Interviewer: The target is the Tat pathway signal sequence domain protein from Microbacterium esteraromaticum.

Target sequence: MSENEQTGISRRTVTKAMAWAVPAVAVASTVPFAAASYVPVELTGIACKEPGNPKYYRFQVVITNDNPYPVTVEFDQLDIEGVKRDVDPTSTTVPPNTKRTITIRAGLYGDSANGTATLYYTIDGVQSTAATGFNDLPPTTGGGAGCTLQTFPFQSDVAI

Starting nanobody, numbered sequentially: EVQLLESGGGLVQAGDSLRLSCAASGRIDDTWPFGWFRQAPGKEREFVAAIKWVNGRTYYADSVKGRFTISRDNAKNTVYLQMNSLKPEDTAIYYCAANSNPGRYNVRSAGAYDYWGQGTQVTVSS

A model of the two together, with the target as the first chain:
């Protein structure tokens, strides 16, 4: 049951176009400044207040990692109508060749049912933004009625 | 107007530790990232470490990871760089920097920072 797997075999496999075995080269060195466009991070506009006794607003994020290596997206802050709030979870690591749908949430927000949300996120030290308008957020009616993001934490992966 | 003042530099021997301080004066925003950069004679300025003020997330150059720690003290508006296990190749002028308009930026890029201190010399003898 011993594996002769070496994380340091990157140079040998790179010369033979063996991309899967290039951990150091495939990591940050190939995507320094195009991370946001190469790993699209989108707020879909689907949002609602947390069910029950709402303390948070939930937003759906879709992350498309079409790279042959895992990518960690750090969720820095969510600006809701000019107020920046901490984000839960604080990060997510998306496997290679994976599209991840994940629910994030941010602190207490007023009663507004409409507005703009801007997510500040960082991939490998490069901060970028994703924004969406949201309209007619479902009111909290107890038991989560009207909120389409009822499970938290939540993520769902699709291979691509 | 914001001013950054580094302190704590000096001459030490290899293996020693040193703590640099960067005191920020003026009005700073909790969203500003701060960074440490260094420049050795005849070399380009290079990234050392960065910290996002509001969430405390930290970033390090590979050459210092595990040896250096960046931190902050909100009450004193001060950023620190704890440097352990110093090596002669750590010899440089160390600069503190801040980005007062963070939106889209690379924490490792000197061009992301618009406020800079005057620098403090760190010399590590073998």

Designer: Every structure and binding outcome here comes from computation rather than experiment.

Interviewer: What happens with the nanobody's asparagine 106 to serine?

Designer: It is predicted to impair binding severely. Asn106, in CDR3, rests against the target's Val126, and with serine the complex cannot be modelled reliably. The shorter side chain may cover too little of that valine.

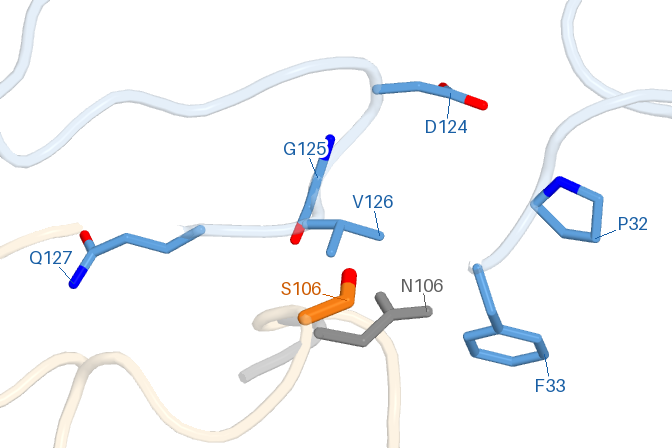
Asparagine 106 to serine on the earlier pose near target Val126 and Gln127, with the old side chain gray, the new one orange and target residues blue. These views use one predicted model apiece and draw its polar contacts as dashes; a bond that most other predictions lack is treated as absent in the text.

Interviewer: What about arginine 57 to leucine with arginine 108 to tryptophan?

Designer: Predicted binding is greatly impaired. Arg57 in CDR2 forms a salt bridge with the target's Glu74, and Arg108 in CDR3 forms another with Asp124. Hydrophobic replacements cannot pair with these acids, which may be why no dependable pose emerges.

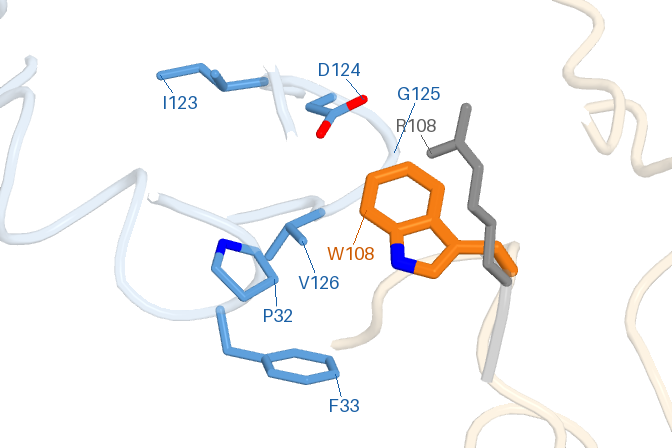
Arginine 108 to tryptophan on the earlier pose, near target Asp124 and Gly125.

Interviewer: And valine 107 to histidine with arginine 108 to serine?

Designer: This variant is also predicted to impair binding sharply. Val107 lies against the target's Gly125, their backbones hydrogen bonded. Histidine may fit poorly there, while serine cannot keep the salt bridge to Asp124. Either could explain the uncertain placement.

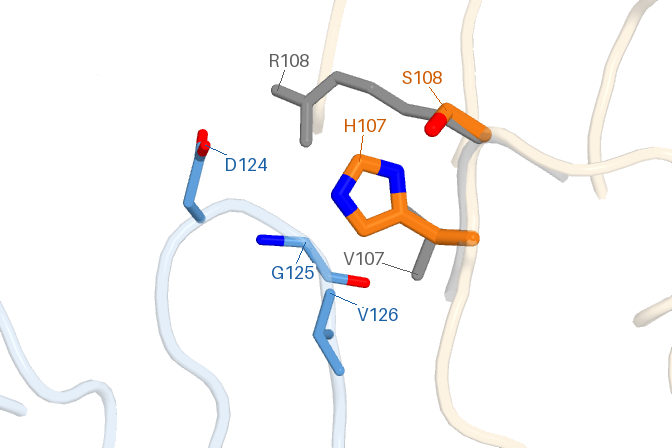
Valine 107 to histidine and arginine 108 to serine on the earlier pose, beside target Asp124, Gly125 and Val126.

Interviewer: How does glycine 103 to glutamate with serine 109 to aspartate fare?

Designer: The pair is predicted to improve binding and becomes the running best. Both sit in CDR3. Glu103 keeps glycine's backbone hydrogen bond to the target's Gln127 and adds packing against Tyr120. The pose shifts, and the nanobody's Pro102 gains a backbone bond to Gln127 too. Position 109 has no lasting contact before or after, but the two substitutions' contributions cannot be separated.

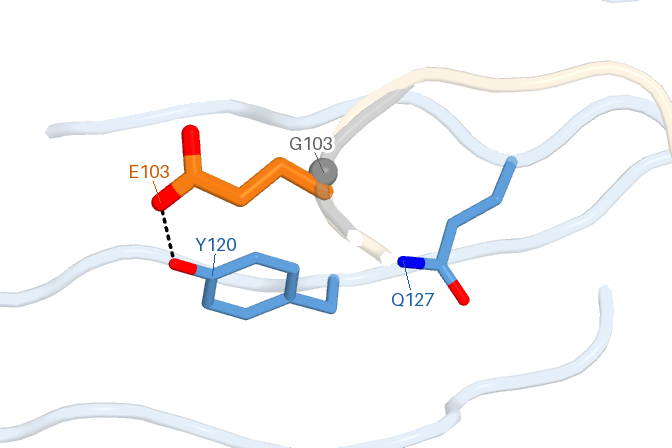
Glycine 103 to glutamate, with target Tyr120 and Gln127.

Interviewer: On that background, what of arginine 57 to lysine with arginine 108 to lysine?

Designer: They are predicted to impair binding. In a shifted pose, Lys57 still touches the target's Glu74 and bonds to the Thr90 backbone, but the salt bridge is gone. Lys108 only grazes Asp124. Charge alone seems insufficient, and arginine's reach and broad hydrogen-bonding tip may matter at one or both sites.

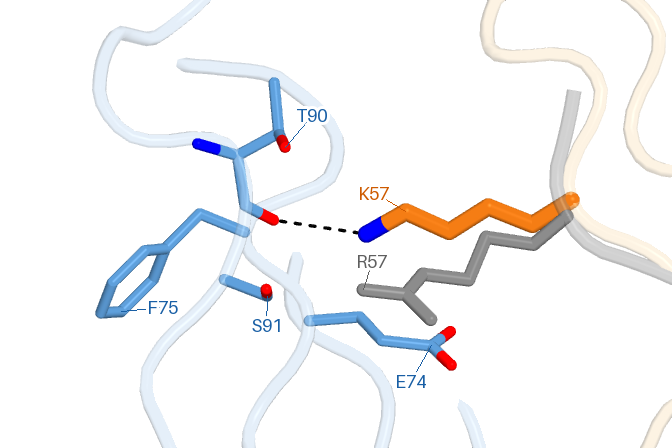
Arginine 57 to lysine, with the old binder laid onto the new pose, near target Glu74 and Thr90.

Interviewer: What does glutamate 103 to tryptophan do?

Designer: It is predicted to impair binding heavily. Glu103 sits against the target's Tyr120 and bonds to Gln127, whereas the tryptophan variant finds no convincing pose. The large ring may crowd this part of the loop.

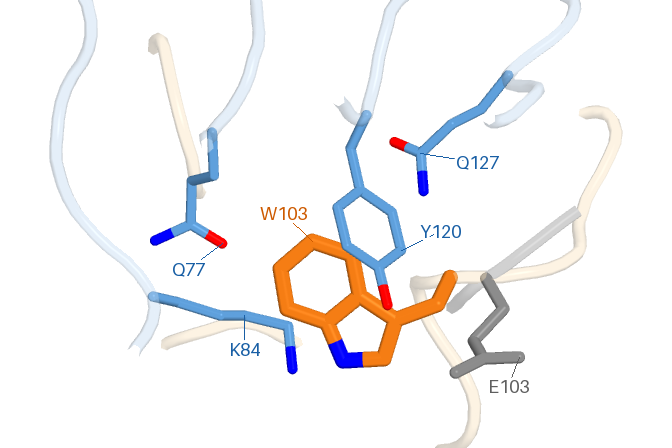
Glutamate 103 to tryptophan on the earlier pose, near target Tyr120 and Gln127.

Interviewer: And the nanobody's proline 33 to alanine?

Designer: Binding is predicted to be badly impaired, with the placement left uncertain. This CDR1 proline makes no persistent contact with the target, so the contacts offer no explanation.

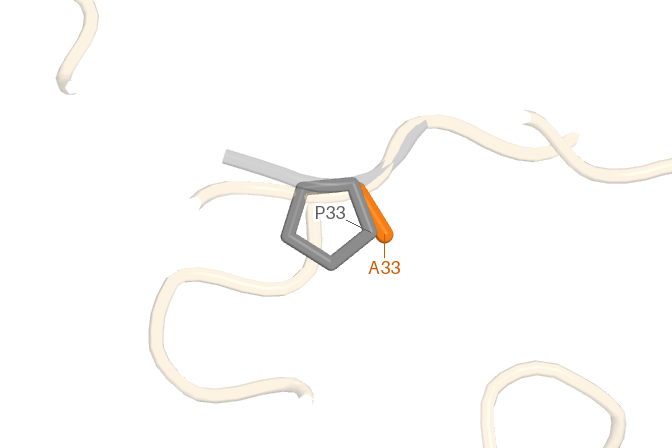
Proline 33 to alanine on the earlier pose, with no target residue close enough to draw.

Interviewer: How about valine 54 to leucine with tyrosine 105 to aspartate?

Designer: A large impairment of binding is predicted. Val54 in CDR2 touches the target's Asp76 and Gln77, while Tyr105 in CDR3 lies against Gln127 and pairs with its backbone. Leucine adds bulk, and aspartate trades a ring for a negative charge near an acidic surface. Either might unseat the nanobody.

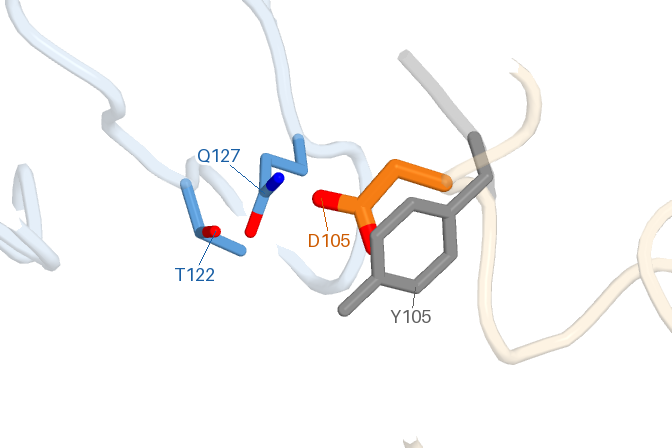
Tyrosine 105 to aspartate on the earlier pose, near target Thr122 and Gln127.

Interviewer: What about tyrosine 105 to serine with valine 107 to isoleucine?

Designer: These are predicted to impair binding strongly, leaving no trustworthy pose. The original residues pair with the target's backbone at Gln127 and Gly125. The replacements could in principle make those bonds, so side-chain fit may be the issue: too little cover at 105, or too much bulk at 107.

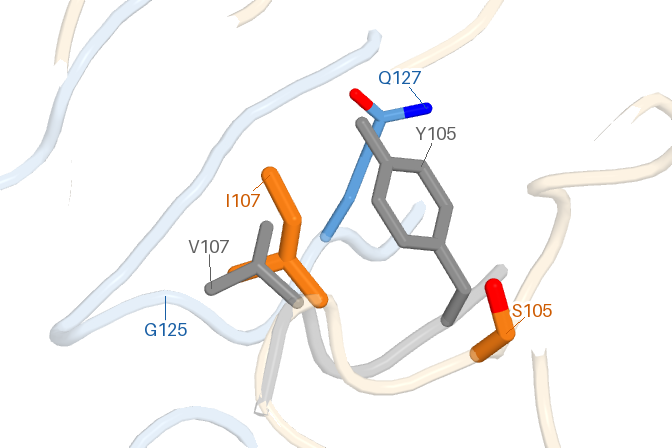
Tyrosine 105 to serine and valine 107 to isoleucine on the earlier pose, beside target Gln127 and Gly125.

Interviewer: And tyrosine 59 to serine with asparagine 106 to aspartate?

Designer: Predicted binding is again severely impaired. Tyr59 in CDR2 hydrogen bonds to the target's Glu74 and contacts Gly125, a span serine probably cannot cover. Aspartate keeps the shape of Asn106, the partner of Val126, but brings negative charge toward the region around Asp124. Both could contribute.

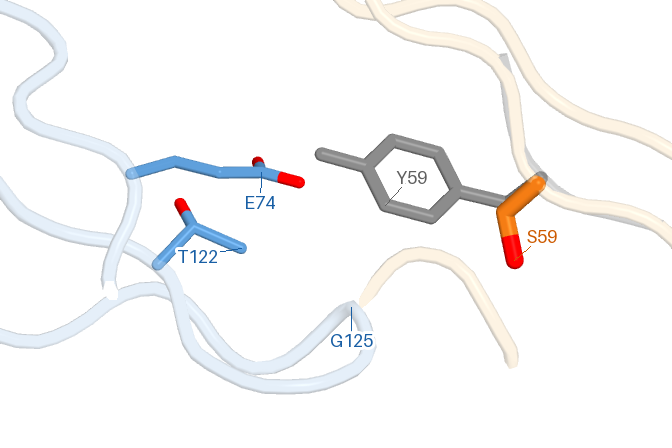
Tyrosine 59 to serine on the earlier pose, near target Glu74, Thr122 and Gly125.

Interviewer: What follows from lysine 52 to leucine with asparagine 55 to aspartate?

Designer: The prediction is greatly impaired binding. In CDR2, Lys52 forms a salt bridge with the target's Asp76 and hydrogen bonds to Thr122 and Gln127, while Asn55 also bonds to Asp76. The variant swaps a complementary charge for a like one near that acid, plausibly explaining why it fails to settle.

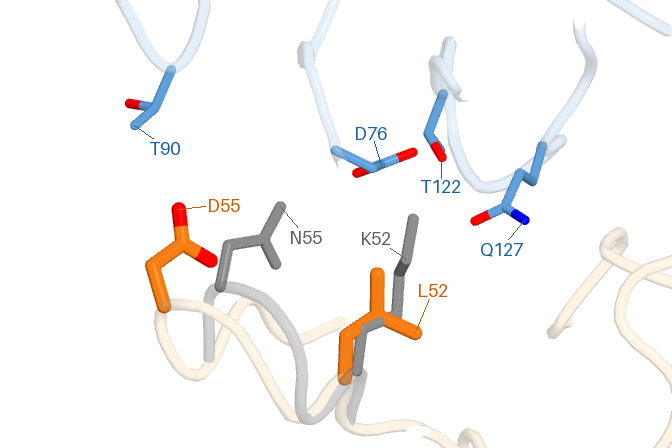
Lysine 52 to leucine and asparagine 55 to aspartate on the earlier pose, near target Asp76, Thr122 and Gln127.

Interviewer: How does arginine 57 to isoleucine with tyrosine 59 to methionine do?

Designer: It is predicted to impair binding markedly. Both original residues engage the target's Glu74, one by salt bridge and one by hydrogen bond. Two nonpolar side chains would leave that carboxylate without either partner.

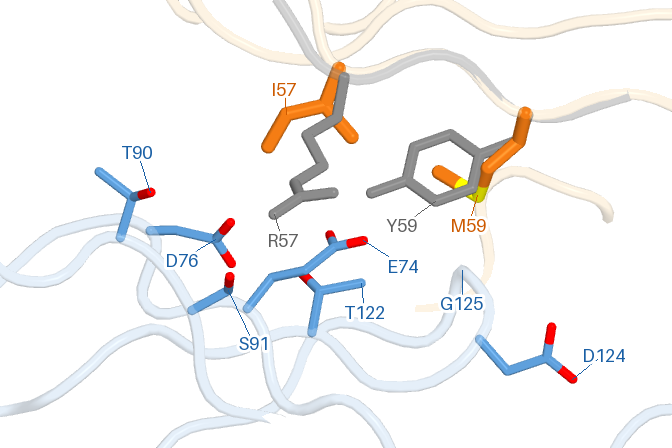
Arginine 57 to isoleucine and tyrosine 59 to methionine on the earlier pose, near target Glu74, Thr90 and Gly125.

Interviewer: And arginine 57 to tryptophan with proline 102 to tyrosine?

Designer: Together they are predicted to impair binding severely. Tryptophan cannot replace the charge facing the target's Glu74. Pro102 bonds to Gln127 through its backbone, and tyrosine may loosen or crowd that turn. With no reliable pose, the cause stays open.

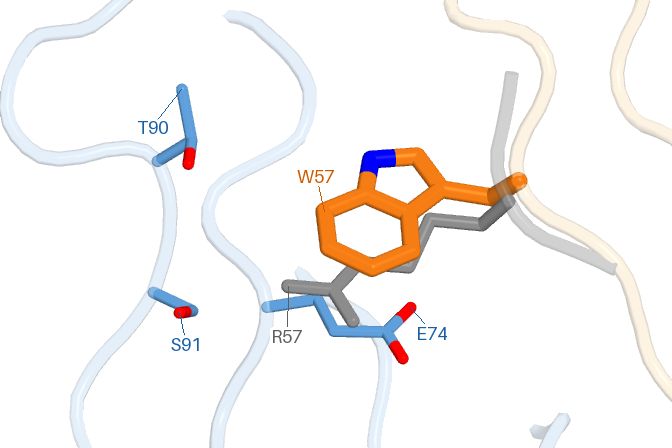
Arginine 57 to tryptophan on the earlier pose, near target Glu74, Thr90 and Ser91.

Interviewer: What about lysine 52 to threonine with asparagine 106 to serine?

Designer: Here too, binding is predicted to be heavily impaired. Threonine is short and neutral, so it cannot reproduce lysine's bridge to the target's Asp76. Yet Ser106, facing Val126, is already damaging alone in the starting design, so this says little about position 52 itself.

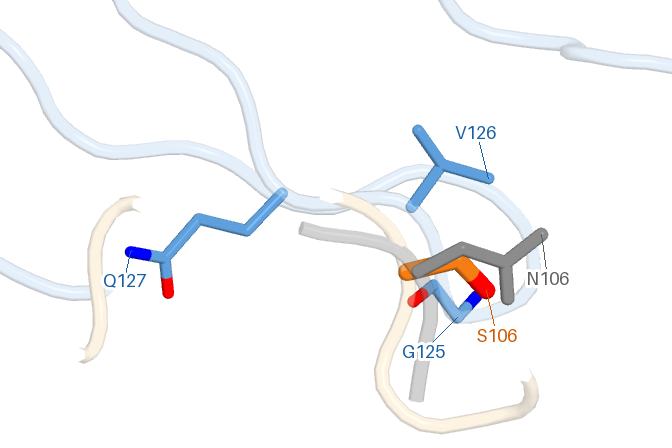
Asparagine 106 to serine on the earlier pose, beside target Gly125, Val126 and Gln127.

Interviewer: And valine 54 to phenylalanine with tyrosine 59 to isoleucine?

Designer: That combination is predicted to impair binding sharply. Phenylalanine would put a large nonpolar ring where valine meets the target's polar Asp76 and Gln77, and isoleucine lacks the hydroxyl that bonds to Glu74. Either might disrupt docking.

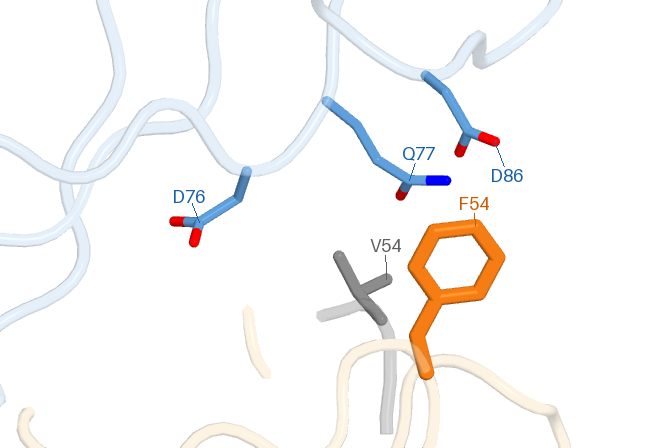
Valine 54 to phenylalanine on the earlier pose, near target Asp76, Gln77 and Asp86.

Interviewer: What does tyrosine 59 to leucine do alone?

Designer: By itself it is predicted to impair binding greatly, and no credible pose remains. This isolates position 59. Hydrophobic bulk apparently cannot stand in for a ring that lies against the target's Gly125 and holds a hydroxyl out to Glu74.

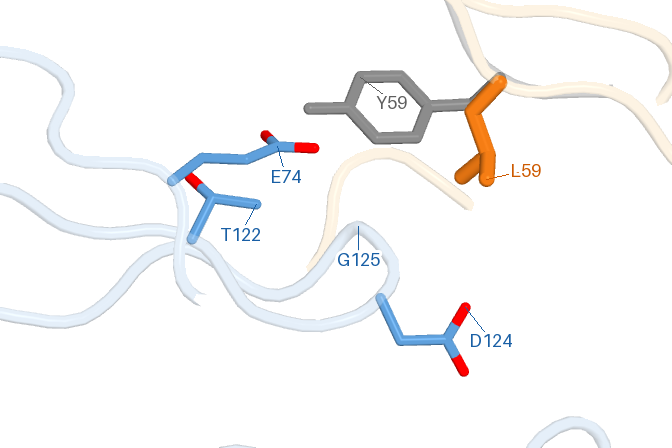
Tyrosine 59 to leucine on the earlier pose, near target Glu74, Thr122 and Gly125.

Interviewer: How about proline 33 to alanine with glutamate 103 to proline?

Designer: This variant is predicted to improve binding and becomes the running best. Pro103 gives up the packing against the target's Tyr120 but keeps the backbone bond to Gln127. The nanobody's Arg57 gains a hydrogen bond to Thr90, and its Asn101 gains one to Gln127. Ala33 has no steady contact. Since it is harmful without Pro103, the new proline probably supplies the benefit, perhaps by stiffening CDR3, though the two may depend on each other.

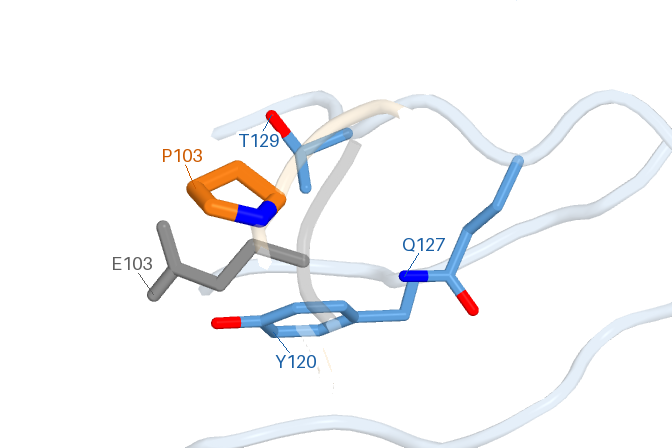
Glutamate 103 to proline, with target Tyr120, Gln127 and Thr129.

Interviewer: From there, what of valine 54 to alanine?

Designer: Binding is predicted to improve, so this substitution is kept. In this background neither valine nor alanine contacts the target steadily. The nanobody's Asn101 gains a hydrogen bond to the target's Gln77, while Arg57 loses its salt bridge with Glu74 and, in this model, bridges to Asp76. The smaller side chain may let its neighbours settle differently.

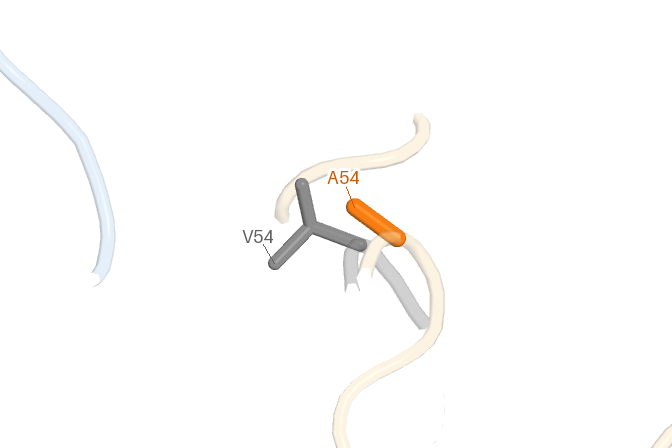
Valine 54 to alanine, with the old binder laid onto the new pose and no target residue close enough to draw.

Interviewer: Which design is best overall?

Designer: That last variant, which carries Ala33, Ala54, Pro103 and Asp109. It is predicted to bind far better than the start, with a confidently modelled interface.

Final sequence: EVQLLESGGGLVQAGDSLRLSCAASGRIDDTWAFGWFRQAPGKEREFVAAIKWANGRTYYADSVKGRFTISRDNAKNTVYLQMNSLKPEDTAIYYCAANSNPPRYNVRDAGAYDYWGQGTQVTVSS

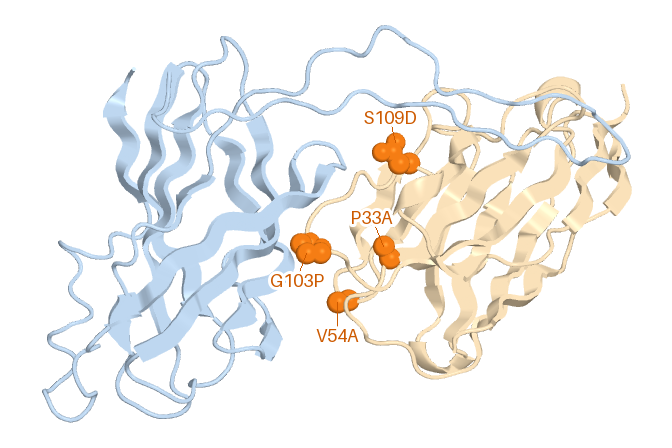
The whole final complex, with the target pale blue, the binder pale orange and side chains that differ from the start as orange spheres.

Interviewer: So what does this target want from a binder?

Designer: The predictions favor a CDR3 that follows the target from Asp124 to Ser128. The nanobody's Tyr105 and Val107 pair with the target's backbone, Asn106 covers Val126, and Asn101, Pro102 and Pro103 hydrogen bond to Gln127. The target's acids call for positive or hydrogen-bonding partners: Lys52 and Arg57 for Asp76, Tyr59 for Glu74, and Arg108 for Asp124. Proline suits position 103, and a small side chain suits 54.

Single substitutions argue against serine at 106, leucine at 59, tryptophan at 103, and alanine at 33 without Pro103. Paired ones argue, less specifically, against replacing the basic residues, even swapping both arginines for lysine, and against adding bulk or negative charge to the residues that meet this polar, acidic surface.